Engineer: The target is a YqcC-like domain-containing protein from Armatimonadota: MNKSEQLRQAFENIVNEMKTCGAWDAPAPAPEAYENMGAFGMKTMALEQWLKYVFVPAVQECVDGKRPWPPTSSVGAHAIREFDGANDRAELVSRLCEFDHLFRG

The starting binder is a nanobody, numbered sequentially along its chain: EVQLQASGGGFVQPGGSLRLSCAASGYTLSIYDVGWFRQAPGKEREFVSAIFTVVGTATYYADSVKGRFTISRDNSKNTVYLQMNSLRAEDTATYYCAPVDLLRSDPGRVDEDYWGQGTQVTVSS

Here is the predicted structure of the unmutated complex.
């Protein structure tokens, strides 16, 4: 499987796990939450909101060839800290870490 | 090779305003995720602000500039702007723009070869 196929599959695995674990039920952030949102949205929204409404659309554009892939990813590393102790998020954290590992360190 | 070119710097009195522009040169015209950085003499380069092209736009500001600086994008011109208001002497620096990584906690990790020429902002006390 080439890198493009690996990235697409890892992204699909993240979306599927978000649906399984309930993170996909995250409500849309208020419009003002996008003003000064911080890395991973951490200043203004929950990580599940940032994943569904920022990360997923942006990565979908990368998968579709409409947006350049960023050179690195540490979404999994952030999720480890943010979801520490949340057992219902453990599989999601794993999928995010697998996604991170496809990028340069 | 695409470089982002910062322009619009100048000399201004404290309390004044300037608008900086960041535009792409070269064949690839889309500016998706762009950050502003600054470096004063003898200091490390520091993050100022970023804009991400998601659900319209999303922004991020360093605490030292929040409420005074506004980052924006004109999609028709493929240009990102930094509106700097209420300028202070400590804002004096060379300002640079560069691509940033939406998927990282630290947007300041930019390849040294990406830093084009900056634009000088001097705030006279």
């Amino acid at each position: 499987m080439n890198k493009s196929e690996q990235l697409r599959q890892a992204f699909e695995n993240i979306v599927n796990e978000m649906k399984t674990c309930g993170a996909w039920d995250a409500p849309a952030p208020a419009p003002e939450a996008y003003e000064n949102m911080g890395a991973f949205g951490m200043k203004t929204m929950a990580l599940e909101q940032w994943l569904k409404y920022v990360f997923v659309p942006a990565v979908q554009e990368c998968v579709d060839g409409k947006r350049p892939w960023p050179p690195t990813s540490s979404v999994g590393a952030h999720a480890i800290r943010e979801f520490d102790g949340a057992n219902d998020r453990a599989e999601l954290v794993s999928r995010l870490c697998e996604f991170d590992h496809l990028f340069r360190g | 090779e695409v470089q982002l070119q910062a322009s619009g710097g100048g000399f201004v009195q404290p309390g004044g305003s300037l608008r900086l522009s960041c535009a792409a040169s070269g064949y690839t015209l889309s500016i998706y995720d762009v950050g502003w950085f600054r470096q004063a003499p003898g200091k490390e380069r520091e993050f100022v602000s970023a804009i991400f092209t998601v659900v319209g736009t999303a922004t991020y500001y360093a605490d030292s500039v929040k409420g005074r600086f506004t980052i924006s994008r004109d999609n028709s011109k493929n240009t990102v702007y930094l509106q700097m208001n209420s300028l202070r002497a400590e804002d004096t620096a060379t300002y640079y723009c560069a691509p940033v990584d939406l998927l990282r906690s630290d947007p300041g990790r930019v390849d040294e070869d990406y830093w084009g020429q900056g634009t000088q902002v001097t705030v006279s006390s």

Analyst: All the structures and binding outcomes here are predicted, not measured.

Engineer: Does the binder mutation D101F weaken the interaction with the target?

Analyst: No, the predicted interaction is essentially unaffected. In CDR3, D101 rests against target P70 and P71 and hydrogen-bonds to target T72. Phenylalanine gives up those bonds but stays against both prolines, where its ring may compensate. The starting design remains the baseline.

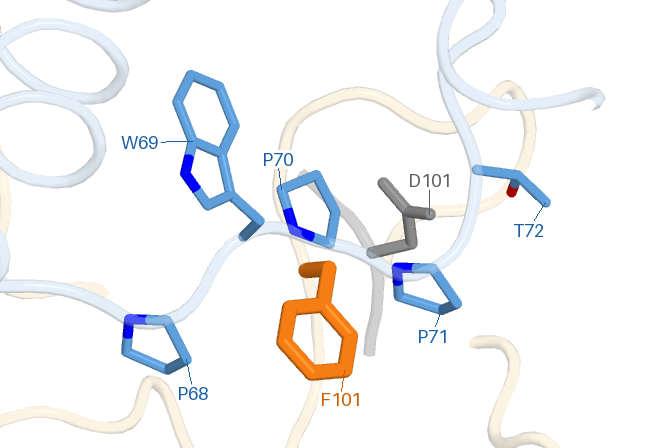
D101F beside target P70, P71 and T72, with the old side chain gray, the new one orange and target residues blue. Each close-up shows one of several predicted models, with close polar atoms joined by dashes; only those that persist from model to model count as bonds in the text.

Engineer: Would you expect the D101F/L103S variant to bind less well than the baseline?

Analyst: Yes, far weaker binding is expected. L103, also in CDR3, sits among target F55, P70, S73, V75 and F99, and the variant has no reliable bound structure. Since D101F alone is tolerated, the likely cause is putting a small, polar serine in that largely hydrophobic pocket.

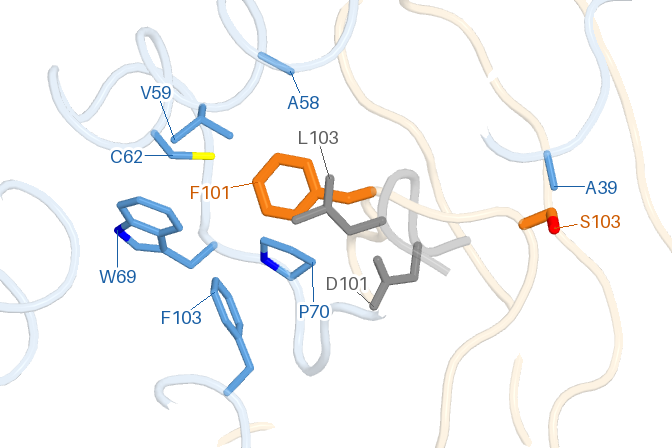
D101F/L103S with target residues including V59, W69, P70 and F103.

Engineer: Is T53V/D101N beneficial, detrimental or neutral?

Analyst: Beneficial, by prediction, and it becomes the baseline. In CDR2, position 53 bonds to target R67 through its backbone, so valine keeps that link. N101 drops a negative charge while retaining the contact with target P70 and the hydrogen bonds to T72. The contacts don't explain the gain, and neither mutation can be credited alone.

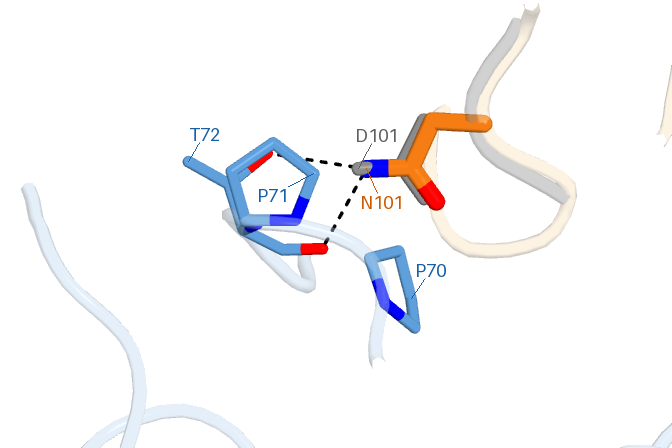
D101N with target P70, P71 and T72.

Engineer: Suppose L102S were present. Would this be a poorer binder?

Analyst: Yes, a far poorer one is predicted. This CDR3 leucine lies against target W50 and V54, both in helices, and with serine no convincing complex emerges. That greasy surface probably needs a nonpolar side chain to cover it.

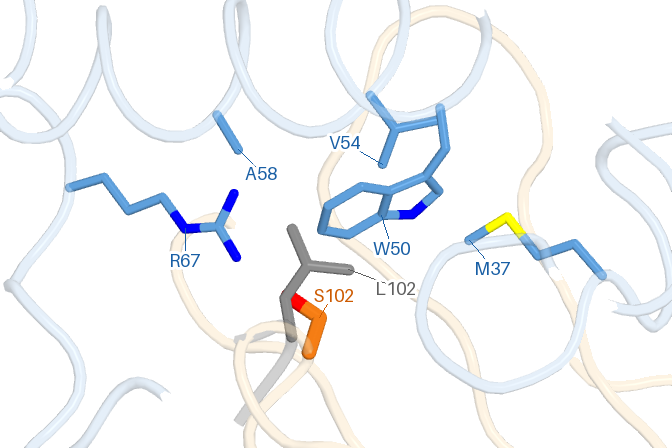
L102S with target M37, W50, V54, A58 and R67.

Engineer: Is binding preserved, improved or reduced following V54L/L102A?

Analyst: Predicted binding is greatly reduced. The binder's V54, in CDR2, only grazes the target's V54 beforehand, and the variant cannot be placed with confidence. Alanine at 102 is nonpolar but may be too short to reach target W50, though the larger residue at 54 could also contribute.

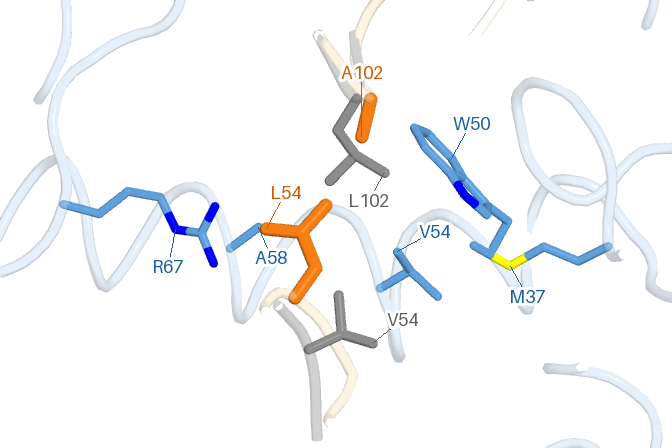
V54L/L102A with target residues including W50, V54 and A58.

Engineer: Does D33G/S105T weaken the interaction?

Analyst: Yes, it weakens the modelled interaction severely. D33, in CDR1, forms a salt bridge with target R67, whereas glycine makes no lasting contact. The backbone bond from binder V53 to that arginine goes too. In CDR3, T105 meets target F40 just as serine does, so the lost charge pair is the likelier cause.

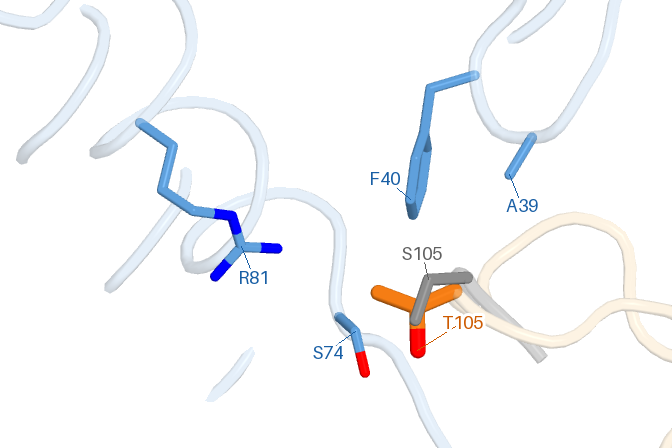
S105T with target A39, F40, S74 and R81.

Engineer: Is weaker binding expected from D33Y alone?

Analyst: Yes, weaker binding is predicted. Tyrosine finds no stable partner, and target R67 again loses both the salt bridge and the bond from binder V53. Binder I31 gains contact with the arginine, but that apparently cannot replace a complementary negative charge.

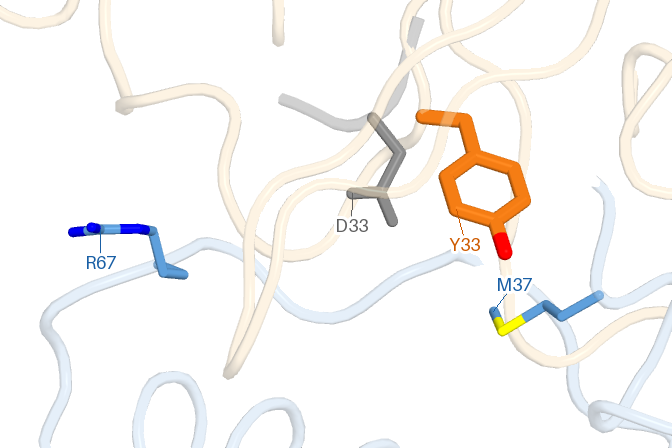
D33Y with target M37 and R67.

Engineer: Which label fits T59M: beneficial, detrimental or neutral?

Analyst: Beneficial in the prediction, so it joins T53V/D101N in the baseline. T59, in CDR2, makes backbone-to-backbone hydrogen bonds with target Y34, N36 and M37. Methionine keeps the bonds to Y34 and M37, loses those to N36, and lies against target E35. Its longer, flexible side chain may add enough packing to outweigh the loss.

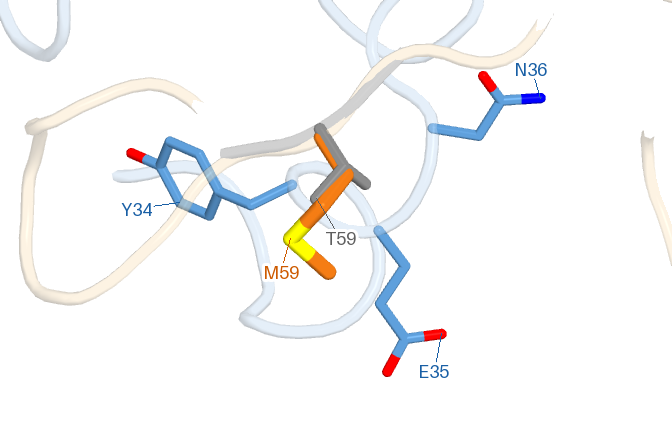
T59M with target Y34, E35 and N36.

Engineer: If V55P/T57N were present, would the binder be poorer?

Analyst: No, it is predicted to be better, and both mutations carry forward. These CDR2 positions are peripheral: before and after, 55 has no persistent contact and 57 only brushes target Y34. Binder V53 does gain packing against target R67. Proline might stiffen the loop in a useful shape, but the mutations' effects cannot be separated.

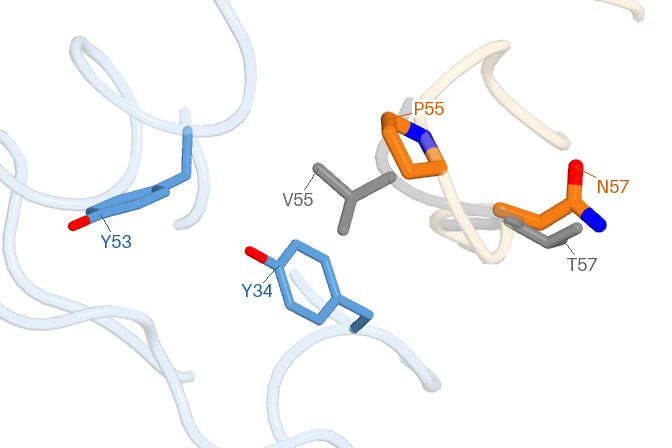
V55P/T57N with target Y34 and Y53.

Engineer: Does L103F/R109L preserve, improve or reduce binding?

Analyst: It preserves computed binding, and the baseline stays. Phenylalanine keeps the leucine's pocket contacts and backbone bonds to target S74, and also reaches the target's V59 and F103. Position 109, in CDR3, stays off the target either way. The pocket seems to accept a larger hydrophobic group, with no evident benefit in this pairing.

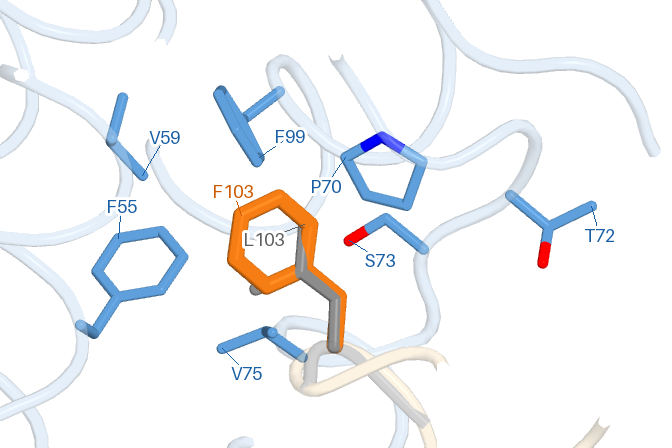
L103F with target residues including F55, V59, V75 and F99.

Engineer: Does N101S loosen the binder's hold on the target?

Analyst: Yes, the predicted hold is much weaker. Asparagine sits against target P70 and hydrogen-bonds to T72, while the shorter serine merely skims both. Phenylalanine is tolerated in the starting design without those bonds, so this position probably needs enough reach for packing or hydrogen bonding, and serine supplies neither well.

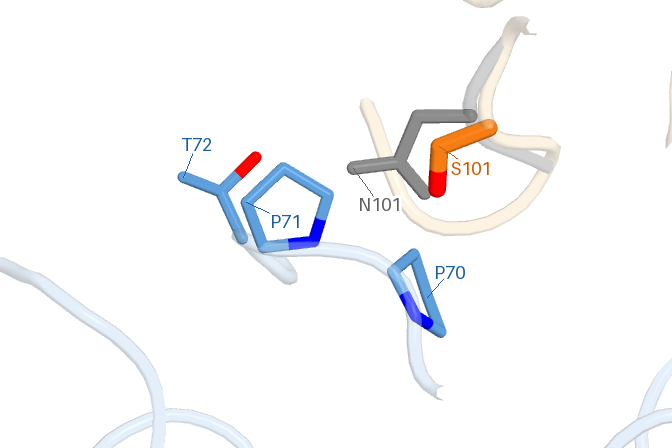
N101S with target P70, P71 and T72.

Engineer: Should we expect L103D to bind less well than the baseline?

Analyst: Yes, much weaker binding is expected, and no dependable bound arrangement appears. Aspartate is close to leucine in size, but burying its charge among target F55, V75 and F99 would presumably mean shedding water with nothing to pair with.

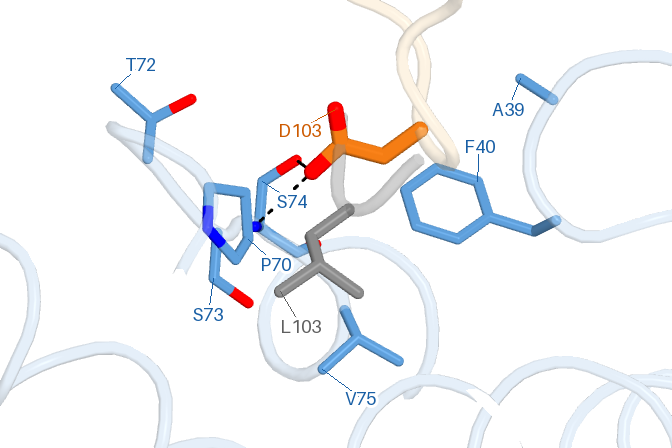
L103D with target residues including P70, S73, S74 and V75.

Engineer: Would you call M59T/R104S beneficial, detrimental or neutral?

Analyst: Detrimental, as modelled. Threonine regains the backbone bond to target N36 and replaces the packing against target E35 with a hydrogen bond. In CDR3, R104 has only glancing contacts, and serine keeps those with target A39, F40 and S74 but not T72. The decline fits the earlier preference for methionine, although R104S may share in it.

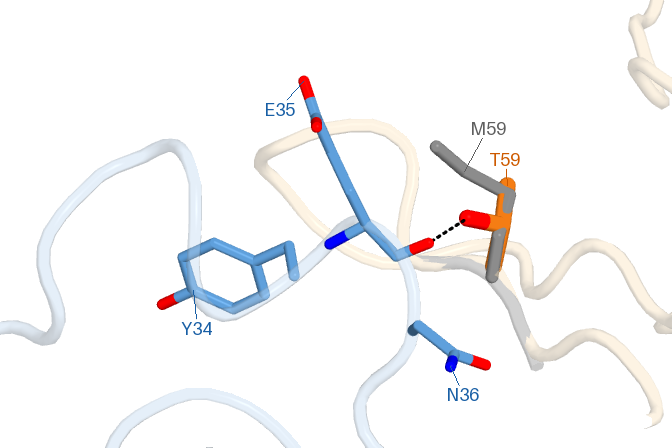
M59T with target Y34, E35 and N36.

Engineer: Suppose the binder carried Y32D/L102S. Would it bind more poorly?

Analyst: Yes, far more poorly by prediction. The variant loses the CDR1 ring lying against target P68 and the leucine covering target W50 and V54, and it has no trustworthy placement. L102S already does comparable damage alone, so this says little about Y32D.

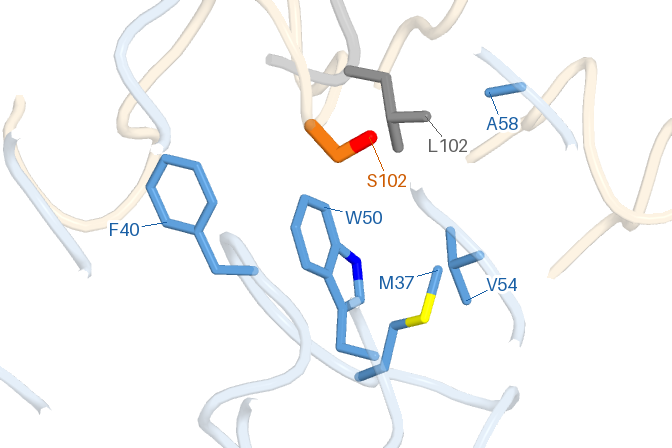
L102S with target M37, F40, W50, V54 and A58.

Engineer: After I31P/N57D, is binding preserved, improved or reduced?

Analyst: Reduced, the prediction says. I31, in CDR1, nestles against target R67 and P68 and makes a backbone hydrogen bond to the arginine. Proline keeps none of this, perhaps because its ring constrains the backbone. D57 touches target Y34 as lightly as asparagine does, which points toward I31P without excluding an effect of the new charge.

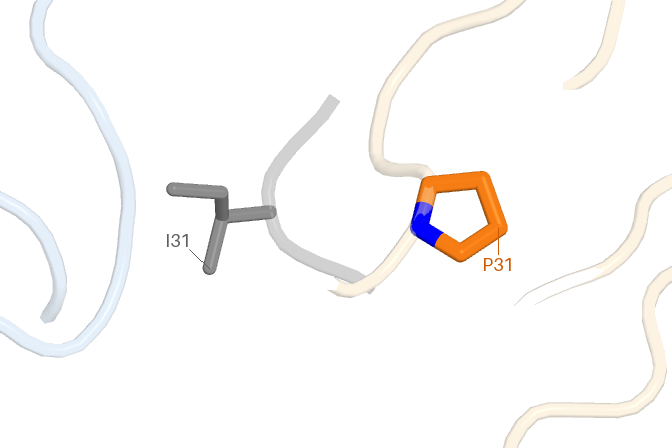
I31P, with the old binder laid onto the new pose and no target residue close enough to be drawn.

Engineer: Does A58V/M59R weaken the interaction?

Analyst: Yes, the computed interaction is far weaker. Binder A58, in CDR2, fits against target Y34 and M37, while valine contacts only Y34. Arginine at 59 loses the backbone bonds to both and just grazes target N36. Added bulk or charge may push this stretch out of alignment, and either mutation could be responsible.

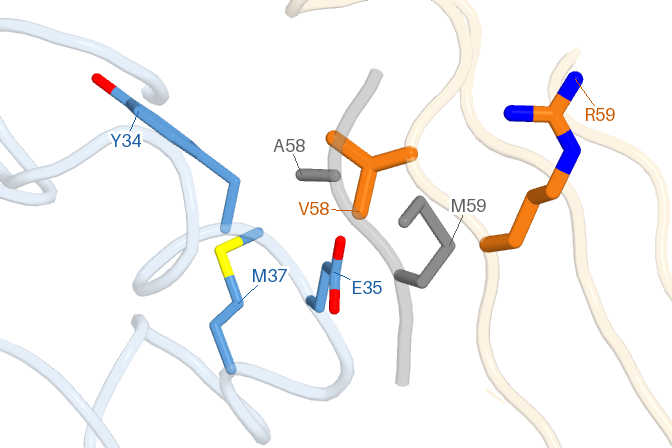
A58V/M59R with target Y34, E35 and M37.

Engineer: Is D33T/L102F expected to bind less well than the baseline?

Analyst: Yes, far weaker binding is predicted. Threonine cannot form the salt bridge and scarcely reaches target R67. Phenylalanine leaves target W50 and V54 for target A58, V59 and P70, suggesting that shape matters at 102 as well as hydrophobicity. With both sites disturbed, neither takes the blame alone.

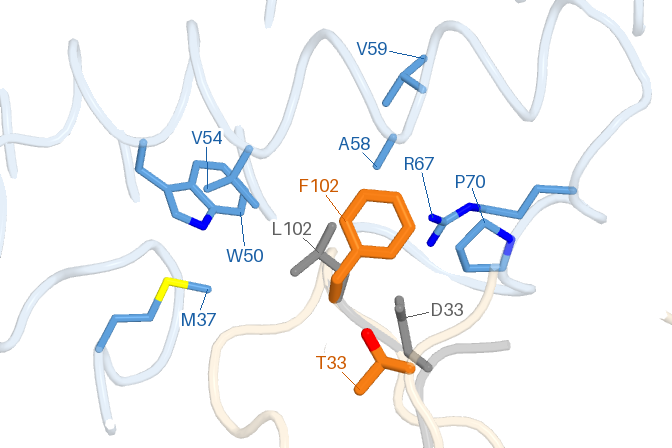
D33T/L102F with target residues including W50, V54, A58, R67 and P70.

Engineer: Which design comes out best overall?

Analyst: The T53V/V55P/T57N/T59M/D101N variant, which is predicted to bind far better than the start and has a confidently modelled interface: EVQLQASGGGFVQPGGSLRLSCAASGYTLSIYDVGWFRQAPGKEREFVSAIFVVPGNAMYYADSVKGRFTISRDNSKNTVYLQMNSLRAEDTATYYCAPVNLLRSDPGRVDEDYWGQGTQVTVSS

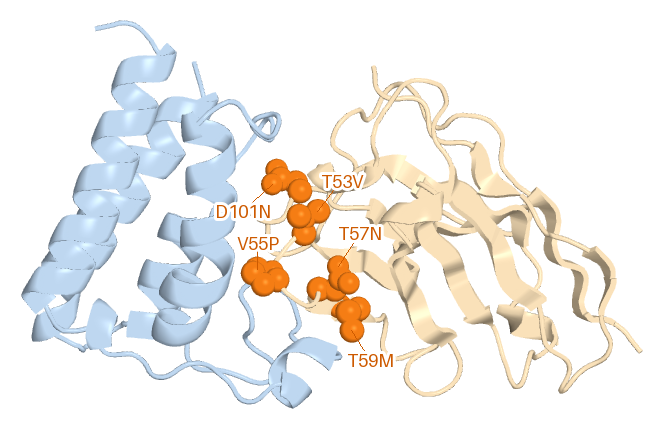
The whole final complex, with the target pale blue, the binder pale orange and side chains that differ from the start as orange spheres.

Engineer: What does this target want from a binder?

Analyst: The predictions favor a hydrophobic pair in CDR3: leucine at 102 against target W50 and V54, and leucine or phenylalanine at 103 in the pocket lined by target F55, V75 and F99. Position 101 should reach target P70, as asparagine does while also bonding to target T72.

In CDR1, they favor aspartate at 33 to pair with target R67, with I31 alongside. In CDR2, they favor a small alanine at 58 and methionine at 59, whose backbone pairs with target Y34 and M37. Binder V53, P55, N57 and N101 belong to the favored design, though their gains come only from paired mutations.

They argue against serine at 101, 102 or 103, a negative charge in the hydrophobic pocket, and removing the acid at 33. On the less direct evidence of paired mutations, they also disfavor alanine or phenylalanine at 102, proline at 31, and valine with arginine at 58 and 59.